Student: The target is the Rho-binding antiterminator from Catenovulum maritimum: MHDYFEIICMRLSHVTVTLDDGKQHSGIAQNIVKLDNNEHLVLLENNKILNIPLNKTETLEANNNPIPKHNFKVIFN

The starting minibinder is: NSVRVKTVNFTVGDIPITVTVRAVYDENGNPMPDAAEVEVRMSGDRSAAKKVIEAILEVREKQGGDPDEIARHIRELLLN

In silico complex, binder last:
């Protein structure tokens, strides 16, 4: 998929994810990629890249973005 | 300010999806599109997360703050 618009908008978003075990990660979203047949959020948190499995994510919230219409919330339960 | 809420429910495959849009209007009744809030609940198979996020972002770039149009367009993108 070569939809540059959606990828660029995602890369500018500050995202907070809450995992099924209650742990949270916050940072700048880089991409969503499929690893081992499961989608992962690639998140830059504190200068480190994390691959967060979306199949273990309860909520994903784009928040506190300089462009407010890029904010949204997805609830997976 | 005042708020209008639009909720639509549908399924993609066997996954139930609820889209809730909270539109915001100023004291004169003018829409404030940047203040609108979009929430999507999807229960079940989380493998569609990227498609849902891409649909939200596309609609927010292309639509103004009308909650009916935002919710309808998200539904169209996810169903087609």
């Amino acid at each position: 998929m070569h939809d540059y618009f959606e990828i660029i908008c995602m890369r500018l978003s500050h995202v907070t994810v809450t995992l099924d075990d209650g742990k949270q990660h916050s940072g700048i979203a880089q991409n969503i990629v499929k690893l081992d047949n499961n989608e992962h959020l690639v998140l830059l948190e504190n200068n480190k890249i994390l691959n967060i499995p979306l199949n273990k994510t309860e909520t994903l919230e784009a928040n506190n973005n300089p462009i407010p219409k890029h904010n949204f919330k997805v609830i997976f339960n | 300010n005042s708020v209008r809420v639009k909720t639509v429910n549908f399924t993609v495959g066997d996954i139930p999806i609820t889209v809730t849009v909270r539109a915001v209007y100023d004291e004169n009744g003018n829409p404030m599109p940047d203040a609108a809030e979009v929430e999507v609940r999807m229960s079940g198979d989380r493998s569609a997360a990227k498609k849902v996020i891409e649909a939200i972002l596309e609609v927010r770039e292309k639509q103004g703050g009308d909650p009916d149009e935002i919710a309808r367009h998200i539904r169209e993108l996810l169903l087609n």

Tutor: Every structure and binding effect here is computed, and however plausible, none is measured.

Student: Binder E39 touches target K73 and I75, R41 hydrogen-bonds to target N77, M42 lies against target F76, and E61 meets target F5 and H70. Should E39K+R41K+M42F+E61D be considered a predicted gain-of-binding variant?

Tutor: No, it loses much predicted binding. F42 adds contact with target V74, but K41 lacks the N77 bond and D61 only grazes the target. Placing K39 beside target K73 may also bring repulsion.

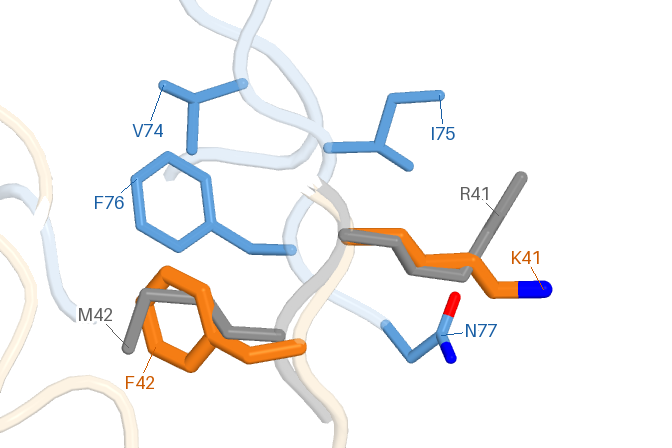
M42F and R41K beside target V74, I75, F76 and N77, with old side chains gray, new ones orange and target residues blue. These views use one predicted model apiece and draw its polar contacts as dashes; the discussion ignores those that don't recur across predictions.

Student: Binder E39 and V40 lie along target K73 and I75, V52 grazes target V74, and I56 touches target F72. Say we engineer E39F+V40H+V52I+I56P. Predicted gain, loss, or no real change?

Tutor: A large predicted loss, with no reliable placement on the target. Proline probably disrupts the binder's first helix, and histidine may fit poorly where the two proteins pair strands.

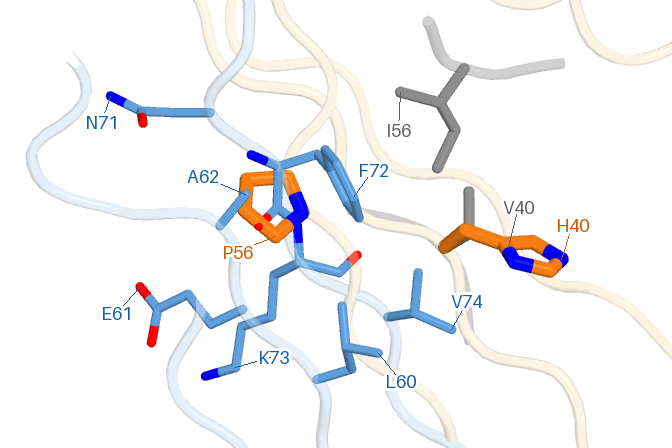
V40H and I56P, overlaid on the reference pose, near target F72, K73 and V74.

Student: D34K+E39S+V40L+R60M alters those same strand positions, plus binder D34, against target P68, and R60, bonded to target K69's backbone. True or false: it makes a weaker predicted binder.

Tutor: True, much weaker in the prediction, and the pose is uncertain. Leucine favors strands less than valine, and methionine cannot make arginine's side-chain bond, but neither effect is isolated.

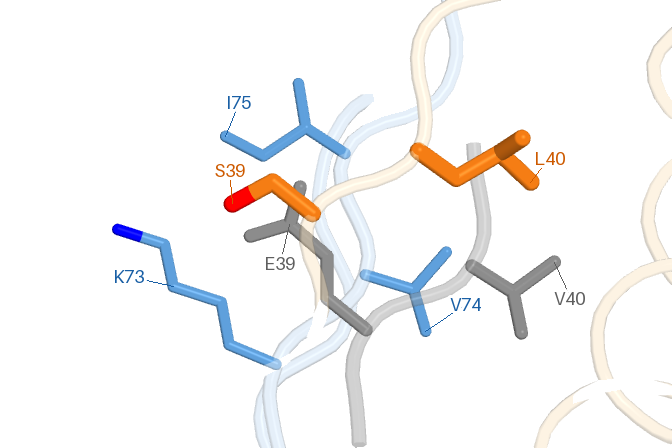
V40L and E39S near target K73, V74 and I75.

Student: Binder E39 touches target K73 and I75, S43 bonds to target N77, K50 meets target I32 and E39, and I56 touches target F72. Tell me whether E39W+S43D+K50G+I56V gains or loses predicted affinity.

Tutor: It loses a great deal of predicted affinity. The I75 and I32 contacts of those side chains go, as does the N77 bond, and binder I53 leaves target L60 and F72. Glycine may loosen the helix.

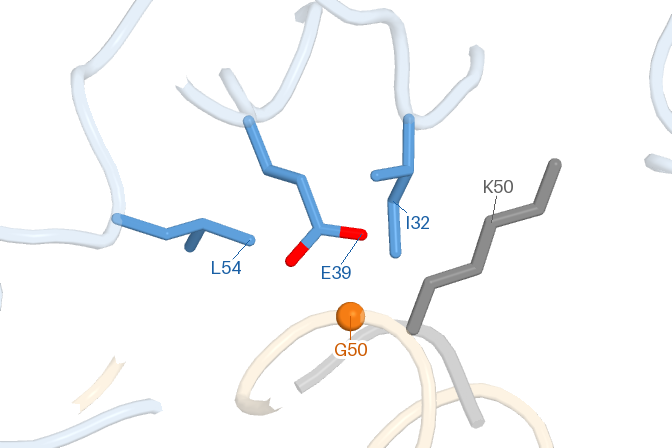
K50G near target I32, E39 and L54.

Student: Binder G44 grazes target F76, R46 engages target D20, N55, T57 and F76, and R60 bonds to target K69. Should G44A+R46A+R60L count as a predicted gain?

Tutor: No, predicted binding falls sharply. A44 reaches target L54 and F76, but A46 touches only target E39 and L60 hardly reaches K69. Removing both arginines' polar contacts probably outweighs the added packing.

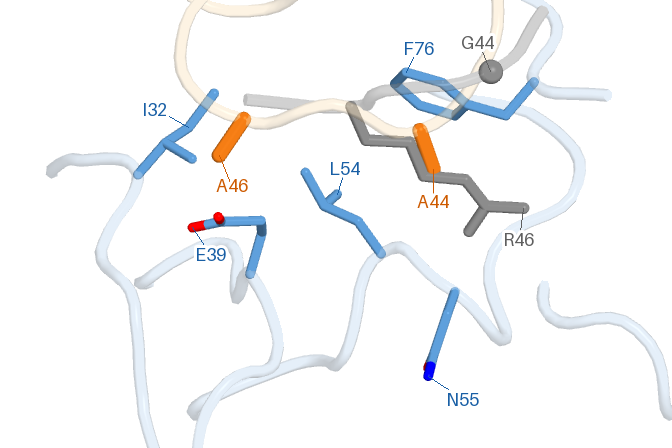
R46A and G44A, with the old binder overlaid on the new pose, near target E39, L54, N55 and F76.

Student: Binder V40 pairs with the target's strand, G44 skims target F76, and L57 rests against target M10 and F72. Say we make V40W+G44A+L57V. What is predicted?

Tutor: A large loss of predicted binding, without a dependable pose. Tryptophan may crowd the paired strands, while valine shortens a hydrophobic contact and suits helices poorly.

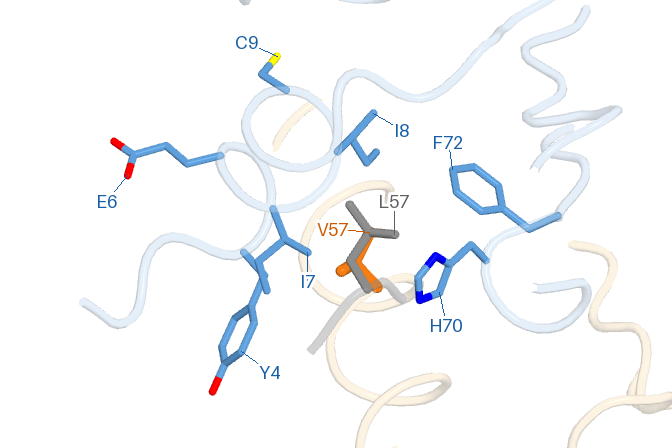
L57V near target I8, H70 and F72.

Student: V40S+G44L+L57D replaces the same binder residues, which face the target's strand, F76, and M10 and F72. True or false: predicted binding weakens.

Tutor: True, it is predicted to weaken greatly, and no convincing complex forms. Aspartate would put a charge against a hydrophobic patch, and serine removes nonpolar bulk from the strand.

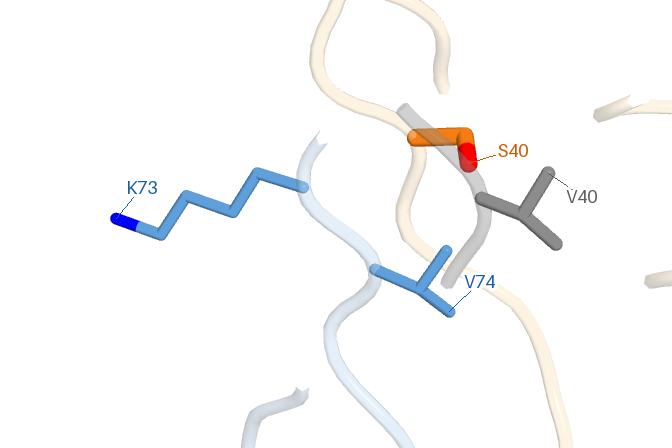
V40S beside target K73 and V74.

Student: Binder E39 and M42 line the target's strand, R46 forms a salt bridge with target D20, and R60 bonds to target K69. Tell me whether E39D+M42Q+R46A+R60V gains or loses predicted affinity.

Tutor: It loses heavily in the prediction, and its placement is unresolved. Both arginines are gone again, and glutamine is probably a poorer neighbor than methionine for target F76.

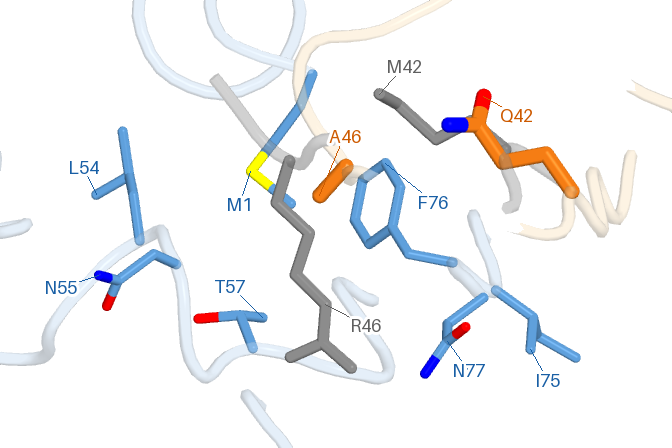
R46A and M42Q near target N55, T57, I75 and F76.

Student: Binder V40 makes backbone bonds to target K73 and I75, while E54 sits near the like-charged target E6. Should V40D+E54I be considered a predicted gain?

Tutor: No, it loses much predicted binding and has no trustworthy pose. Any relief of repulsion is probably outweighed by aspartate, a poor strand former, though isoleucine could also contribute to the loss.

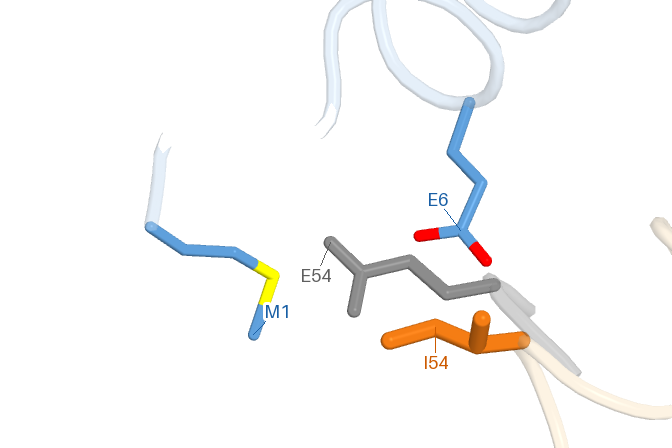
E54I, overlaid on the reference pose, near target M1 and E6.

Student: Binder R41 touches target I75 and N77; on the helix, A49, K50 and I56 meet target F76, I32 and F72, respectively. Say we engineer R41Q+A49K+K50H+I56Y. Predicted gain or loss?

Tutor: A large predicted loss, with the docking uncertain. Lysine and tyrosine may be too bulky where the helix approaches those phenylalanines.

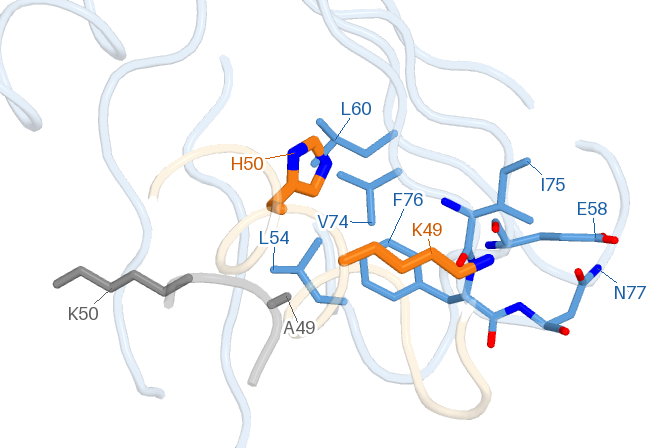
A49K and K50H, overlaid on the reference pose, near target L54, L60 and F76.

Student: Binder A35, in a loop, and I70 and H73, in the second helix, have no lasting target contact. True or false: A35L+I70L+H73D weakens predicted binding.

Tutor: False; predicted binding barely shifts, probably because the new residues also stay clear of the target. The starting design remains the reference.

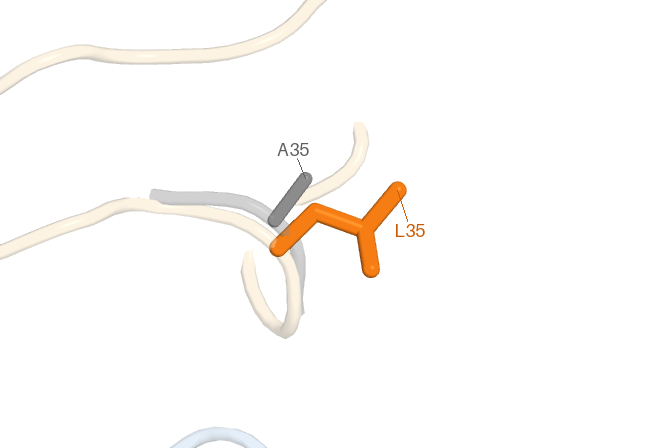
A35L, with no target residue close enough to draw.

Student: Binder R46 engages target D20, N55, T57 and F76, and E61 meets target F5 and H70. Tell me whether R46S+E61D gains or loses predicted affinity.

Tutor: It gains predicted affinity and becomes the reference. S46 gives up the D20 salt bridge but retains the bond to N55's backbone and nestles against target L54 and F76. D61 still bonds to H70, and binder R60 adds a backbone bond to target K69. The salt bridge seems dispensable, though neither change can claim the gain alone.

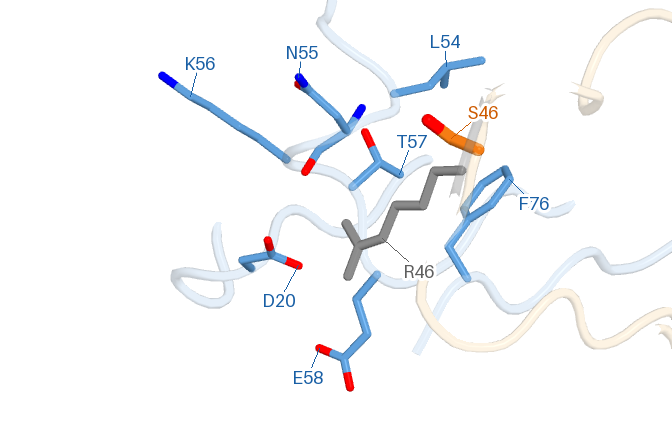
R46S near target D20, L54, N55, T57 and F76.

Student: Binder V38 makes a backbone bond to target K73, and S46 contacts target L54, N55 and F76. Should V38Q+S46R count as a predicted gain?

Tutor: No, predicted binding drops steeply. Q38 keeps the backbone bond and R46 recovers target D20, but the binder shifts, losing target P68 and the contact between its M42 and target V74. Glutamine may seat the strand less well than valine.

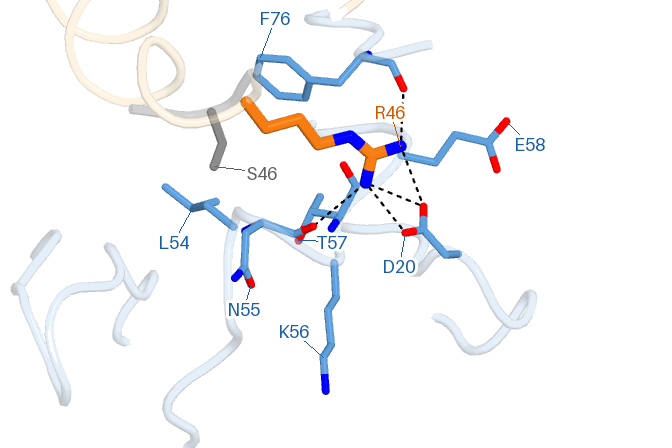
S46R near target D20, N55, T57 and F76.

Student: Binder D34 touches target P68, E39 and R41 flank target I75, and V40 pairs with the target's strand. Say we make D34E+E39Y+V40M+R41F. What is predicted?

Tutor: A large loss of predicted binding, with no settled pose. Consecutive bulky hydrophobic residues may disturb the strand pairing.

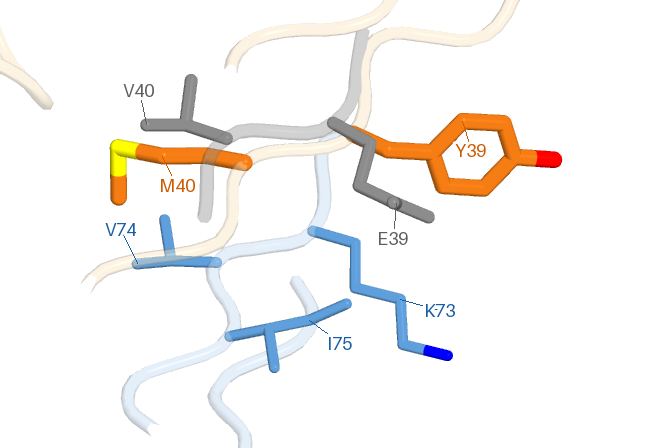
V40M and E39Y, overlaid on the reference pose, near target K73, V74 and I75.

Student: Binder S46 contacts target L54, N55 and F76, while Q63, H73 and R75 make no persistent contact. True or false: S46R+Q63D+H73D+R75K makes a weaker predicted binder.

Tutor: False, it is predicted to bind more strongly and becomes the reference. R46 bonds to the backbone of target L54 and T57, and D63 forms a backbone bond and salt bridge with target K69, a plausible source of the gain. D73 and K75 remain out of contact. So arginine at 46 is workable, which casts suspicion on V38Q in the earlier loss.

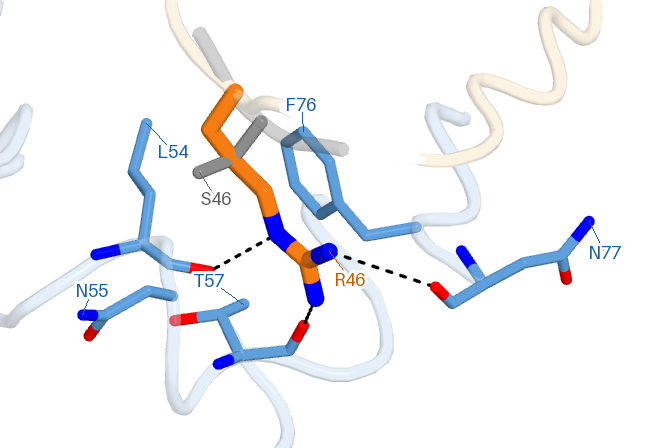
S46R near target L54, N55, T57 and F76.

Student: Binder V38 and E39 lie along target K73 and I75, E54 now touches target I8, and L57 meets target I8, H70 and F72. Tell me whether V38A+E39F+E54L+L57F gains or loses predicted affinity.

Tutor: It loses much predicted affinity. The binder shifts, with L54 and F57 both reaching target M10, while F57 leaves H70 and F72, and F39 loses steady contact. The new hydrophobic residues may pull the helix out of position.

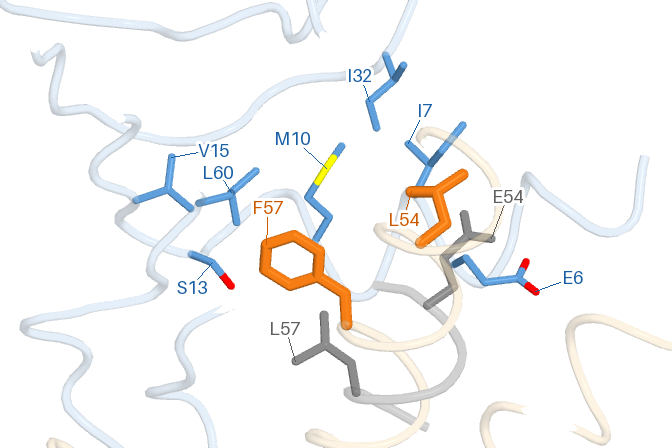
L57F and E54L near target E6, M10, S13 and I32.

Student: Binder D34 touches target P68, V38 and V40 pair with the target's strand, and R60 lies against target K69. Should D34F+V38T+V40I+R60M be considered a predicted gain?

Tutor: No, it is a large predicted loss, even though the strand bonds survive. F34 only brushes P68, binder D63 loses its salt bridge to K69, and binder K50 its bond to target N31. These modest differences do not fully explain the drop.

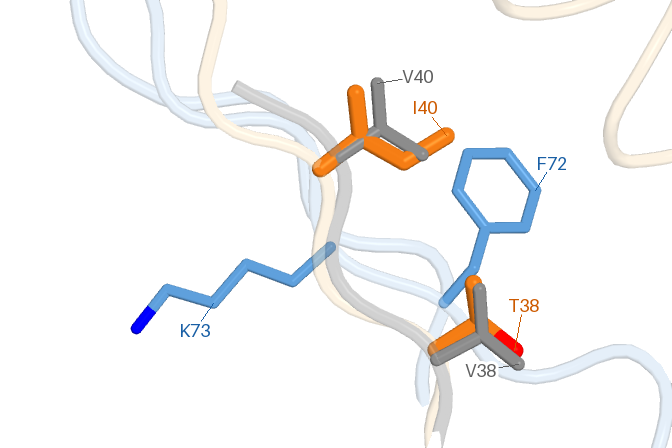
V40I and V38T beside target F72 and K73.

Student: Binder V19, A36 and L77, in the second strand, a loop and the second helix, make no steady target contact. Say we engineer V19I+A36V+L77R. Predicted gain, loss, or no real change?

Tutor: A predicted gain, making this the reference. The new residues stay off the target, but binder I53 now meets target F5, E54 meets target Y4, and K50 bonds to target I32's backbone instead of N31. The D63 salt bridge goes. The changes may adjust how the helix sits, though the contacts don't show how.

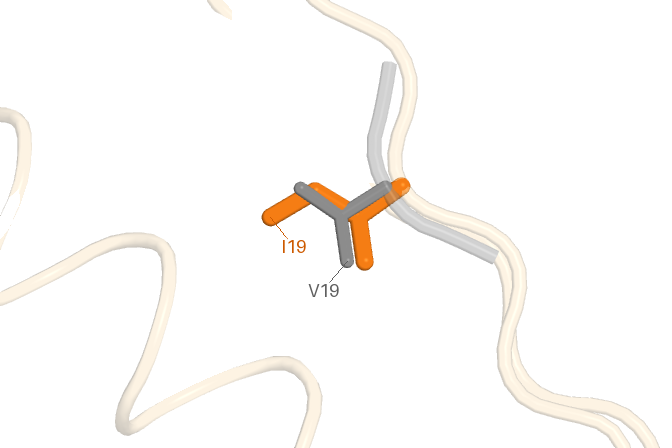
V19I, with no target residue near enough to draw.

Student: Binder R41 touches target I75 and N77, K50 meets target F5 and I32, L57 meets target R11, L12, H70 and F72, and R60 lies against target K69. True or false: R41D+K50R+L57F+R60Q weakens predicted binding.

Tutor: True, predicted binding weakens. R50 gains a salt bridge with target E39 and F57 reaches target M10 and L60, but the pose shifts. Backbone bonds from binder V40 to target K73 and binder M42 to target I75 break, probably costing more than the new contacts provide.

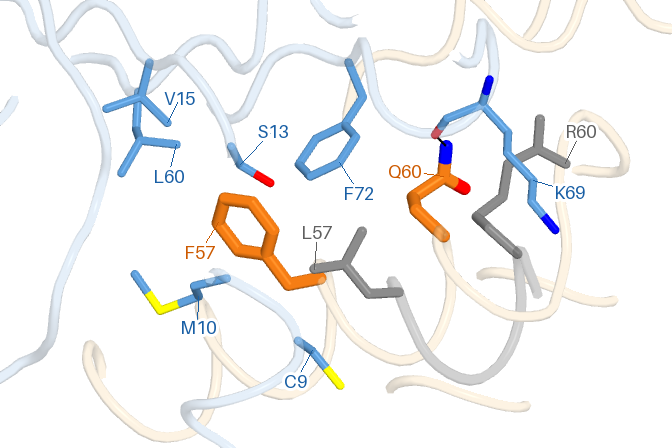
L57F and R60Q near target M10, L60, K69 and F72.

Student: Which design is best overall, and what does this target want?

Tutor: The best carries V19I+A36V+E61D+Q63D+H73D+R75K+L77R, with R46 restored. It has a confidently modelled interface and far better predicted binding than the start: NSVRVKTVNFTVGDIPITITVRAVYDENGNPMPDAVEVEVRMSGDRSAAKKVIEAILEVRDKDGGDPDEIARDIKERLLN

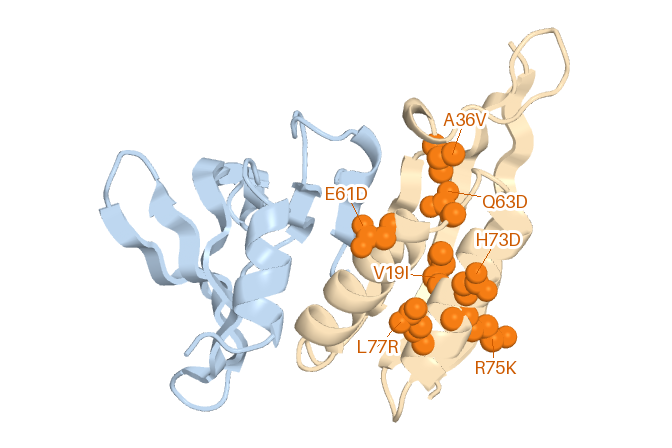
The final complex, with the target pale blue, the binder pale orange and side chains that differ from the start as orange spheres.

Tutor: The predictions favor a binder strand, residues 38 to 42, paired with target K73 to I75. They favor keeping valine at binder 38 and 40, long polar E39 and R41 beside target I75, and M42 against target V74 and F76.

Along the binder's first helix, they favor small A49 against target F76 and aliphatic I53, I56 and L57 around target F72, with K50, E54 and E58 meeting target I32, F5 and Y4. At the edges they favor polar residues: arginine or serine at binder 46 to bond with the target's loop backbone, R60 and D63 at target K69, and D61 paired with target R11.

They disfavor replacing the strand valines, putting proline or glycine in the helix, and placing charge or extra bulk in its hydrophobic contacts. Every variant changes several residues, so these preferences are inferences about combinations, and even positions away from the target can matter.